The target was a signal transduction histidine kinase from Cyanobacteriota, or possibly one domain of it.

Target sequence: MIKALVGPTALYLFIQRWLRQRQAWQWWHDQQIARLHKQAESIRDNLLQETFAFRRYLETTLTTQPDAEQAEKWLERFQLFYADLEKLSNQLSPPFIADSFPLALQLMIQNWQCTQPGLSVKLEVLSDWPEQSFNKNQIILSVITGLIELLIPMENCMQQLSISLEHHHKRYTLTLKYPGYPSMDGKSLINTPEIKHLKEIFHTLAAGRLEIVTDKFGFKGQLQWPADD

Starting binder sequence: SPKSASIKRGSKYAALYAKDNPVYIYLTPKGKAYAKTKLGLLPLLENVDEVEIEVDGDDVIVTITDDDGNEYEVIIDKNGNVSDPVEI

Modelled complex:
Amino acid sequence: MIKALVGPTALYLFIQRWLRQRQAWQWWHDQQIARLHKQAESIRDNLLQETFAFRRYLETTLTTQPDAEQAEKWLERFQLFYADLEKLSNQLSPPFIADSFPLALQLMIQNWQCTQPGLSVKLEVLSDWPEQSFNKNQIILSVITGLIELLIPMENCMQQLSISLEHHHKRYTLTLKYPGYPSMDGKSLINTPEIKHLKEIFHTLAAGRLEIVTDKFGFKGQLQWPADD
Amino acid sequence: SPKSASIKRGSKYAALYAKDNPVYIYLTPKGKAYAKTKLGLLPLLENVDEVEIEVDGDDVIVTITDDDGNEYEVIIDKNGNVSDPVEI
Repeated sequence: MIKALVGPTALYLFIQRWLRQRQAWQWWHDQQIARLHKQAESIRDNLLQETFAFRRYLETTLTTQPDAEQAEKWLERFQLFYADLEKLSNQLSPPFIADSFPLALQLMIQNWQCTQPGLSVKLEVLSDWPEQSFNKNQIILSVITGLIELLIPMENCMQQLSISLEHHHKRYTLTLKYPGYPSMDGKSLINTPEIKHLKEIFHTLAAGRLEIVTDKFGFKGQLQWPADD
Repeated sequence: SPKSASIKRGSKYAALYAKDNPVYIYLTPKGKAYAKTKLGLLPLLENVDEVEIEVDGDDVIVTITDDDGNEYEVIIDKNGNVSDPVEI
């Protein structure tokens, strides 16, 4: 009786509205990411280039300045400014993201290792990796970053993580392994709201599936998604 | 031990050390070449097919071959400074 009141037409309209809303969120997300990337590339292409050229000028004049000690102090302050700008640019959007996902990920790994003492992450590209759209690359990188941030808040137990990239039969797979993950606390990462949000976002934005296993062998996270058409 | 590397277009990078400072050279599928030194990540050239790098004393010598077969040289010194590309 109640099912008859919710006929095929009502179900069709609900599905159509849901699809339009999902498409609108995907579009909005893509627009925001594109804006961040454009800002990051502007910083990288213009400000950092001019800053590097100015640093070279200062370094060249160091030996001819009447006050060489003061010139050296300016060079040190300038290098700190340059490093802060580069960090900001990379936080807005990593380099290479529009050209090569494996290189973008490698650079992000290098950054994680610099900011987290004791962290070692090995990246293996097990197959050819056909490049995907900038937007897809950003979604994947965001999900992995979110996952890593949940795994590595521990201040004293960092071990070697491994990330492997594989493409087979129009399907991409990223596998993250952390064998030393301490699973003794009884709290399951799998059931946290953050992991549920990452799974849903990955599904919604990339048609992807995130699987997570934590057991006595450690942590294993696997992201799978289809190739773009 | 070997003090050189060669990379072709296709999400490749190489790392060599100039006096304990790592120098990374990246070559993307779209043919963009970059150098990363302690001073930052810097674009080198576009339309690049292949990059060869080698240590020469305290310097890293980067030889870039573009899509047309033109060759360029970039010198990265021990302080991480990257020269402008010069055709050779």

All structures and binding outcomes were computed rather than measured.

## Mutant 1

Following P29->S + L41->Q + N81->G, the complex showed severely impaired predicted binding. In the starting binder, P29 had rested against target D99 and S100, L41 against target P95 and F96, and N81 had hydrogen-bonded to target R55 and E59. The mutant could not be placed reliably, but a polar glutamine probably suited the hydrophobic patch poorly, and glycine had no side chain to replace asparagine's bonds.

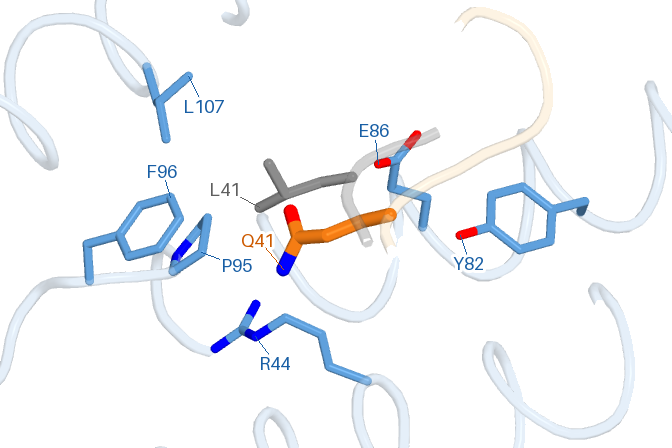
Binder L41->Q near target E86, P95 and F96, with the old side chain gray, the new one orange and target residues blue. Here and below, any dashes link polar atoms that lie close in one sampled model; some don't hold up in repeat predictions, and the text doesn't count them.

## Mutant 2

The S11->D + P29->D + L42->N changes sharply compromised predicted affinity, leaving no dependable model of the complex. Binder S11 had hydrogen-bonded to target S100, and L42 had lain against target F52. The new aspartates may have been repelled near target D99, while asparagine offered little to an aromatic ring.

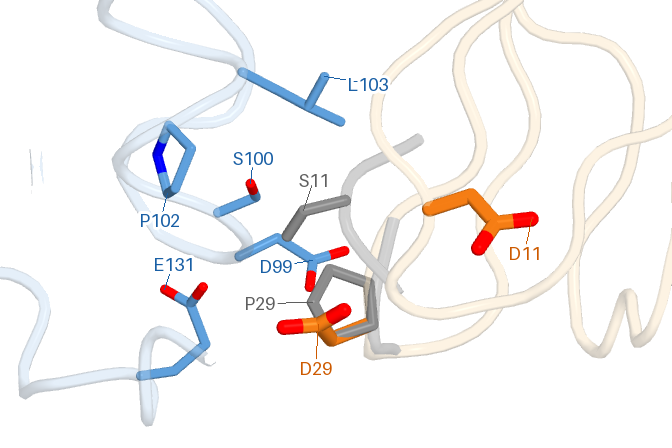
Binder P29->D + S11->D, overlaid on the earlier pose, near target D99, S100 and P102.

## Mutant 3

The K38->P + L42->F variant was predicted to bind the target worse. Binder K38 had only grazed target Q79, so its direct contribution looked small. Proline might have distorted its loop, or phenylalanine crowded target F52, but the binding geometry was too uncertain to tell.

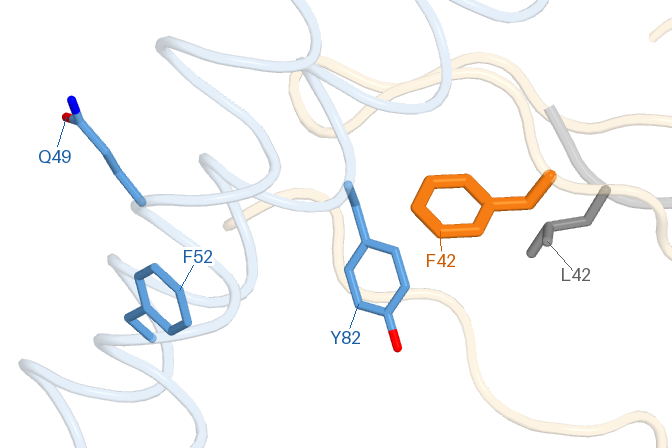
Binder L42->F beside target Q49, F52 and Y82.

## Mutant 4

Y34->H + P43->K was a predicted improvement on the starting design, and both changes were carried forward. Binder H34 lay against target F96, as the tyrosine had. On another strand, P43 had simply touched target Q49, whereas K43 formed a salt bridge with target D45 and a backbone hydrogen bond to Q49. Lysine supplies both a positive charge and the backbone NH that proline lacks, making it a plausible, though not isolated, source of the gain.

Elsewhere, binder L42 gained contact with target Q49, and P29 lost contact with target D99. Binder N79 hydrogen-bonded to target E59, although binder D77 now sat near that like charge.

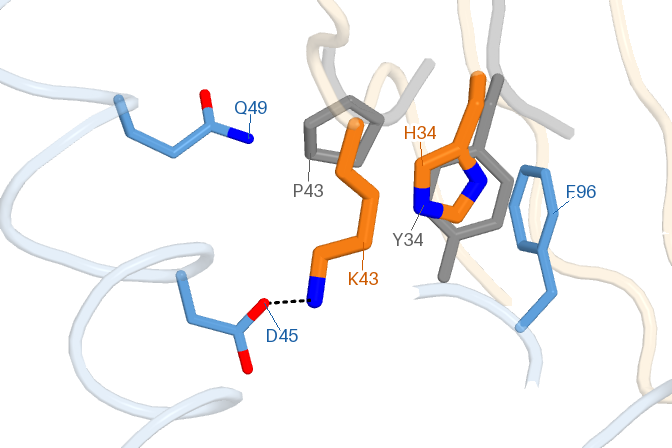
Binder P43->K + Y34->H with target D45, Q49 and F96.

## Mutant 5

The binder with Y13->W + G80->N was a weaker predicted hit than the running best. Its Y13 had leaned on target Q106, whereas the larger tryptophan only brushed target L103. Binder position 80 remained marginal to target F52 with either residue. The lost packing may have mattered, as may the loss of glycine's flexibility in a loop.

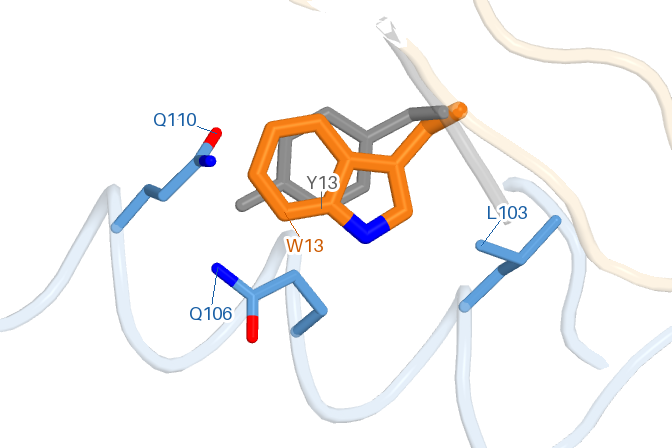
Binder Y13->W near target L103, Q106 and Q110.

## Mutant 6

Engineered into the running best, S11->W + K36->Y greatly loosened predicted binding, and no credible pose emerged. Binder S11 had fitted against target P102 while bonding to S100, and K36 had reached target L107 and bonded to Q110. Rigid aromatic rings probably could not stand in for a small hydroxyl group and a flexible amine.

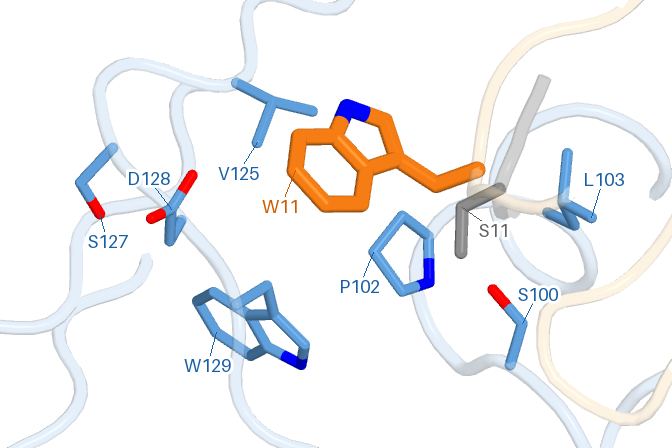
Binder S11->W among target S100, P102, V125 and W129.

## Mutant 7

Following Y24->Q + L39->I, the complex showed improved predicted binding, and this mutant became the running best. Binder Y24 had scarcely reached target Q110, but glutamine hydrogen-bonded to it. In the binder's loop, I39 retained leucine's packing against target F52 and R55 and its backbone bond to Q79, while its side chain exchanged Q79 for Y82. Either the amide pairing or a better hydrophobic fit could have accounted for the gain.

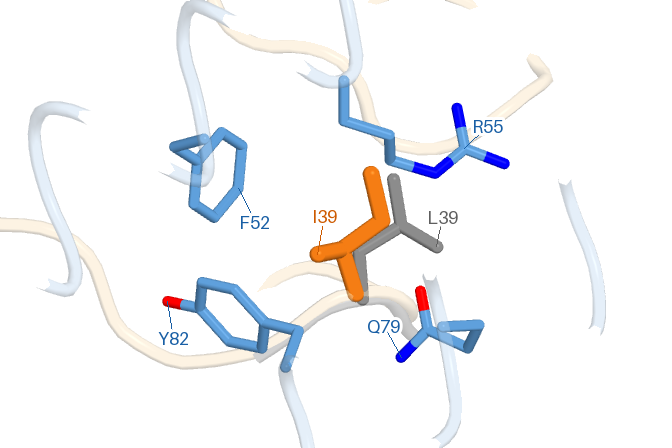
Binder L39->I among target F52, R55, Q79 and Y82.

## Mutant 8

The S11->F + L41->F + L42->F changes heavily compromised predicted affinity. Binder F11 reached target V125 and W129 but gave up the bond to S100. Binder F41 kept target P95 and F96 and added L107, yet lost the backbone bonds to Y82 and E86. Binder F42 made no stable contact, and I39 came away from target F52, R55 and Q79. The added bulk apparently unseated this stretch of the binder from the target's helices.

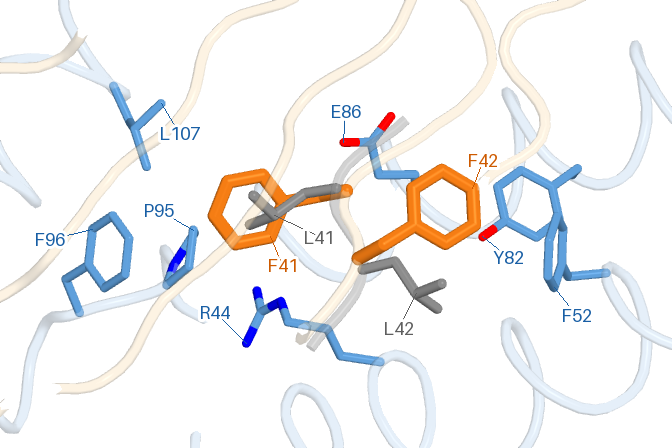
Binder L41->F + L42->F near target F52, Y82, E86 and F96.

## Mutant 9

The Q24->M + L41->F + L42->Q variant was predicted to bind far worse, with no trustworthy placement on the target. Methionine could not reproduce binder Q24's hydrogen bond to target Q110. The paired leucines were also gone, one enlarged and the other made polar, which probably disturbed the fit against target F96 and F52.

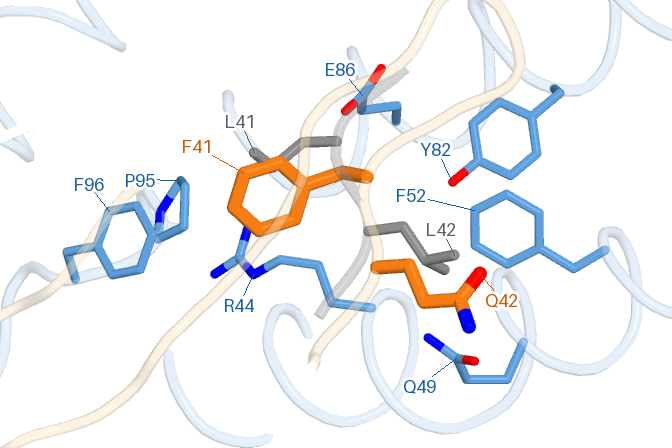
Binder L41->F + L42->Q near target Q49, F52, P95 and F96.

## Mutant 10

I39->E + N79->R was a predicted regression from the running best, despite new salt bridges. Binder E39 paired with target R55 and added a hydrogen bond to Q79, but lost isoleucine's packing against F52 and Y82. Binder R79 paired with target E59, replacing asparagine's hydrogen bond and packing. Charged groups are costly to strip of water, and these pairs seemingly failed to repay the lost contacts.

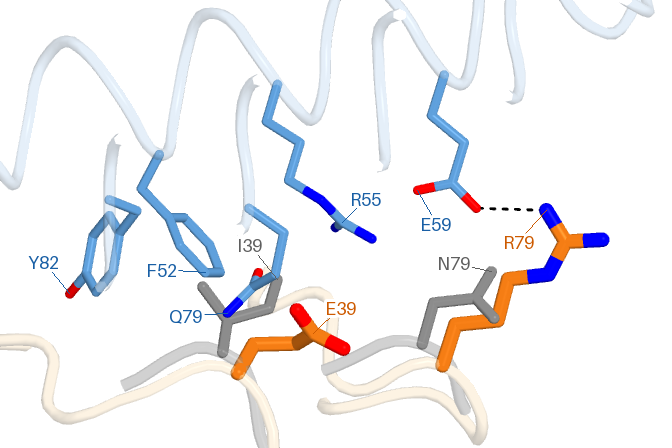
Binder I39->E + N79->R with target F52, R55, E59 and Y82.

## Mutant 11

The binder with Y26->L + S83->E was a much weaker predicted hit than the running best. Its L26 still touched target F96, L103 and L107, although tyrosine's bond to Q110 was gone. Binder E83 formed a salt bridge with target R56, which serine had hardly approached. Meanwhile, binder S11 lost target S100 and P102, and K12 met target V125. Leucine may have filled the hydrophobic site less fully than a ring, though the glutamate could also have shifted the binder.

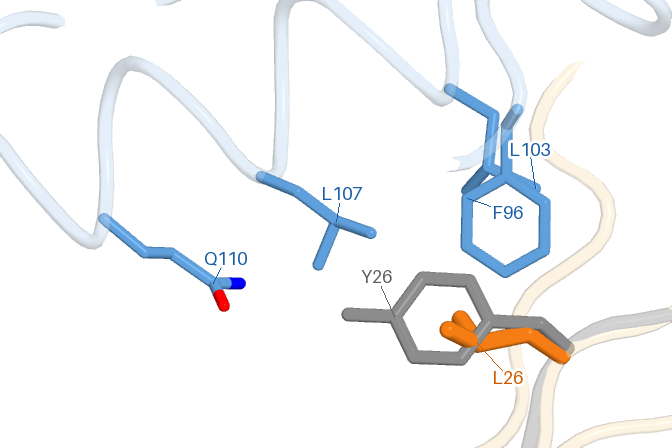
Binder Y26->L against target F96, L103, L107 and Q110.

## Mutant 12

Introduced into the running best, T28->Y + K36->Y + N79->R markedly loosened predicted binding and left the pose unresolved. Binder T28 had nestled among target F96, D99 and L103, hydrogen-bonding to D99, in a space probably too tight for tyrosine. The other changes replaced side chains that had bonded to target Q110 and E59, and both had appeared in earlier unfavorable combinations.

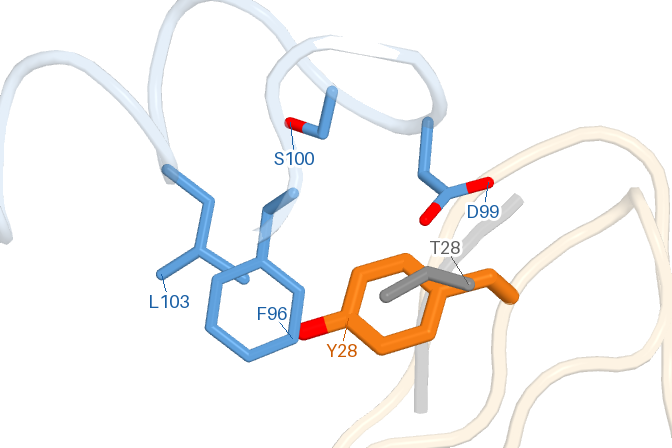
Binder T28->Y among target F96, D99, S100 and L103.

## Mutant 13

Following Y26->F + D77->N + D84->R, the complex showed improved predicted binding, and all three changes were kept. Binder F26 preserved the packing on target F96, L103 and L107 without bonding to Q110, suggesting that the ring mattered more than the hydroxyl. Binder N77 replaced a likely repulsion from target E59 with a hydrogen bond. Binder I39 traded its backbone bond to target Q79 for packing, and packing on target E59 passed from binder N79 to N81.

Binder R84, however, exchanged a salt bridge with target R56 for a like-charge encounter. Its contacts did not explain the gain, and it may merely have been tolerated.

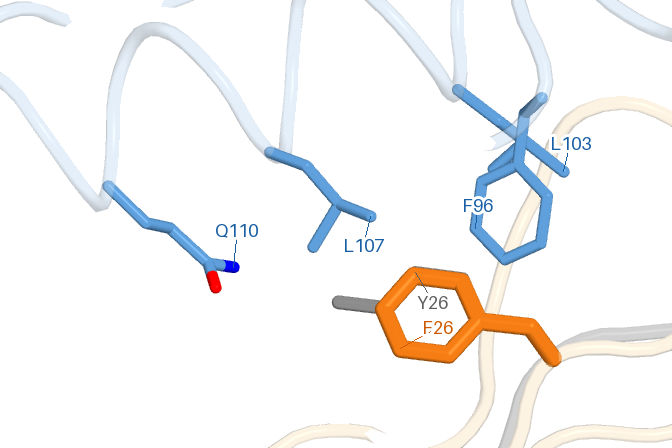
Binder Y26->F against target F96, L103, L107 and Q110.

## Mutant 14

The K36->A + L42->A changes drastically compromised predicted affinity, and no convincing complex was obtained. Alanine could neither supply binder K36's bond to target Q110 nor match L42's reach toward target Q49 and F52. With no bulk added, the result pointed to missing interactions rather than crowding.

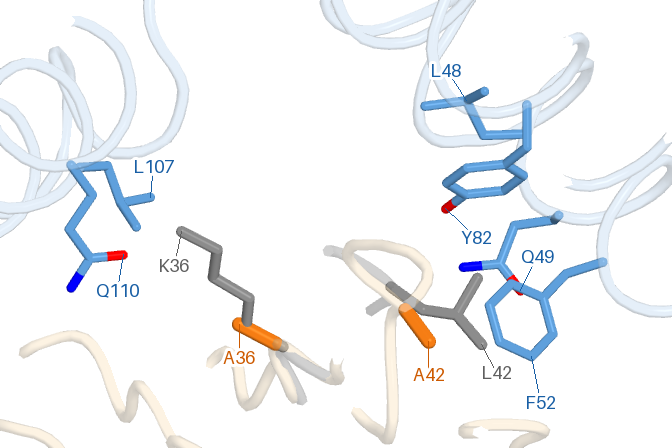
Binder L42->A + K36->A, overlaid on the earlier pose, near target Q49, F52 and Q110.

## Mutant 15

The K30->D + H34->F + L42->N variant was predicted to bind far worse and had no well-defined pose. Binder K30 had lain along target D99 and bonded to the backbone of target A98, so aspartate probably brought repulsion. Asparagine again removed the hydrophobic partner of target F52. The effect of binder F34, at a position facing target F96, could not be separated from these.

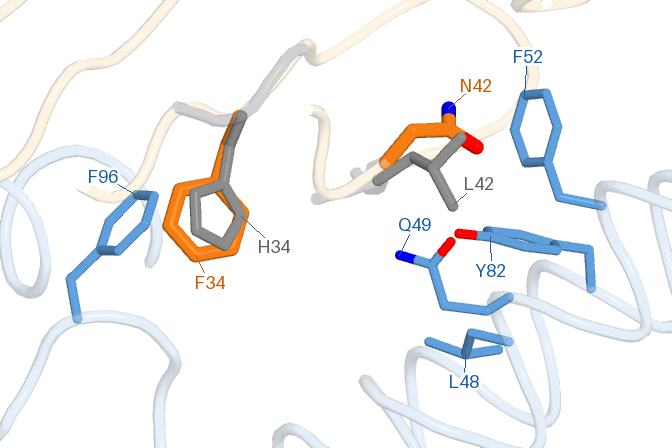
Binder H34->F + L42->N, overlaid on the earlier pose, near target Q49, F52 and F96.

## The resulting design

Mutant 13 was the best overall, with a confidently modelled interface and far better predicted binding than the start. It carried Y24->Q + Y26->F + Y34->H + L39->I + P43->K + D77->N + D84->R.

Final binder sequence: SPKSASIKRGSKYAALYAKDNPVQIFLTPKGKAHAKTKIGLLKLLENVDEVEIEVDGDDVIVTITDDDGNEYEVIINKNGNVSRPVEI

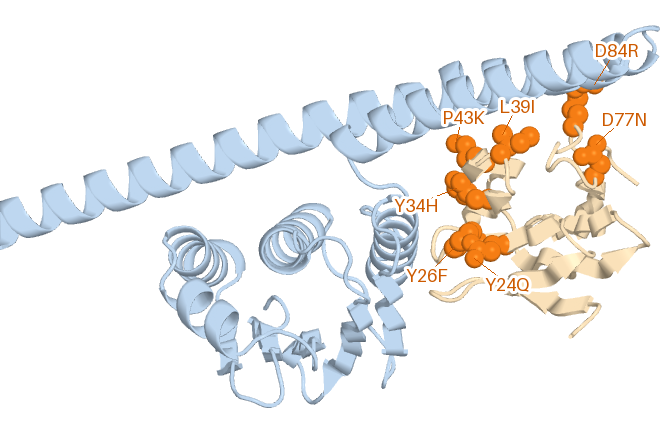
The final complex, with the target pale blue, the binder pale orange and side chains differing from the start as orange spheres.

Because changes always came in groups, preferences at single positions remained inferences. The predictions favored covering two hydrophobic regions of the target. Around target F96, L103 and L107, they favored an aromatic ring at binder position 26, a compact threonine at 28 and leucine at 41. Around target F52, they favored a branched hydrophobic residue at binder position 39 and leucine at 42, where every replacement accompanied a predicted loss.

At the margins, the predictions favored binder S11 beside target S100, Q24 and K36 bonding to target Q110, lysines at 30 and 43 near target D99 and D45, and neutral asparagines at 77, 79 and 81 around target E59. They disfavored bulky rings at binder positions 11, 28, 36, 41 and 42, acidic residues near target D99, and salt bridges gained at the expense of hydrophobic packing.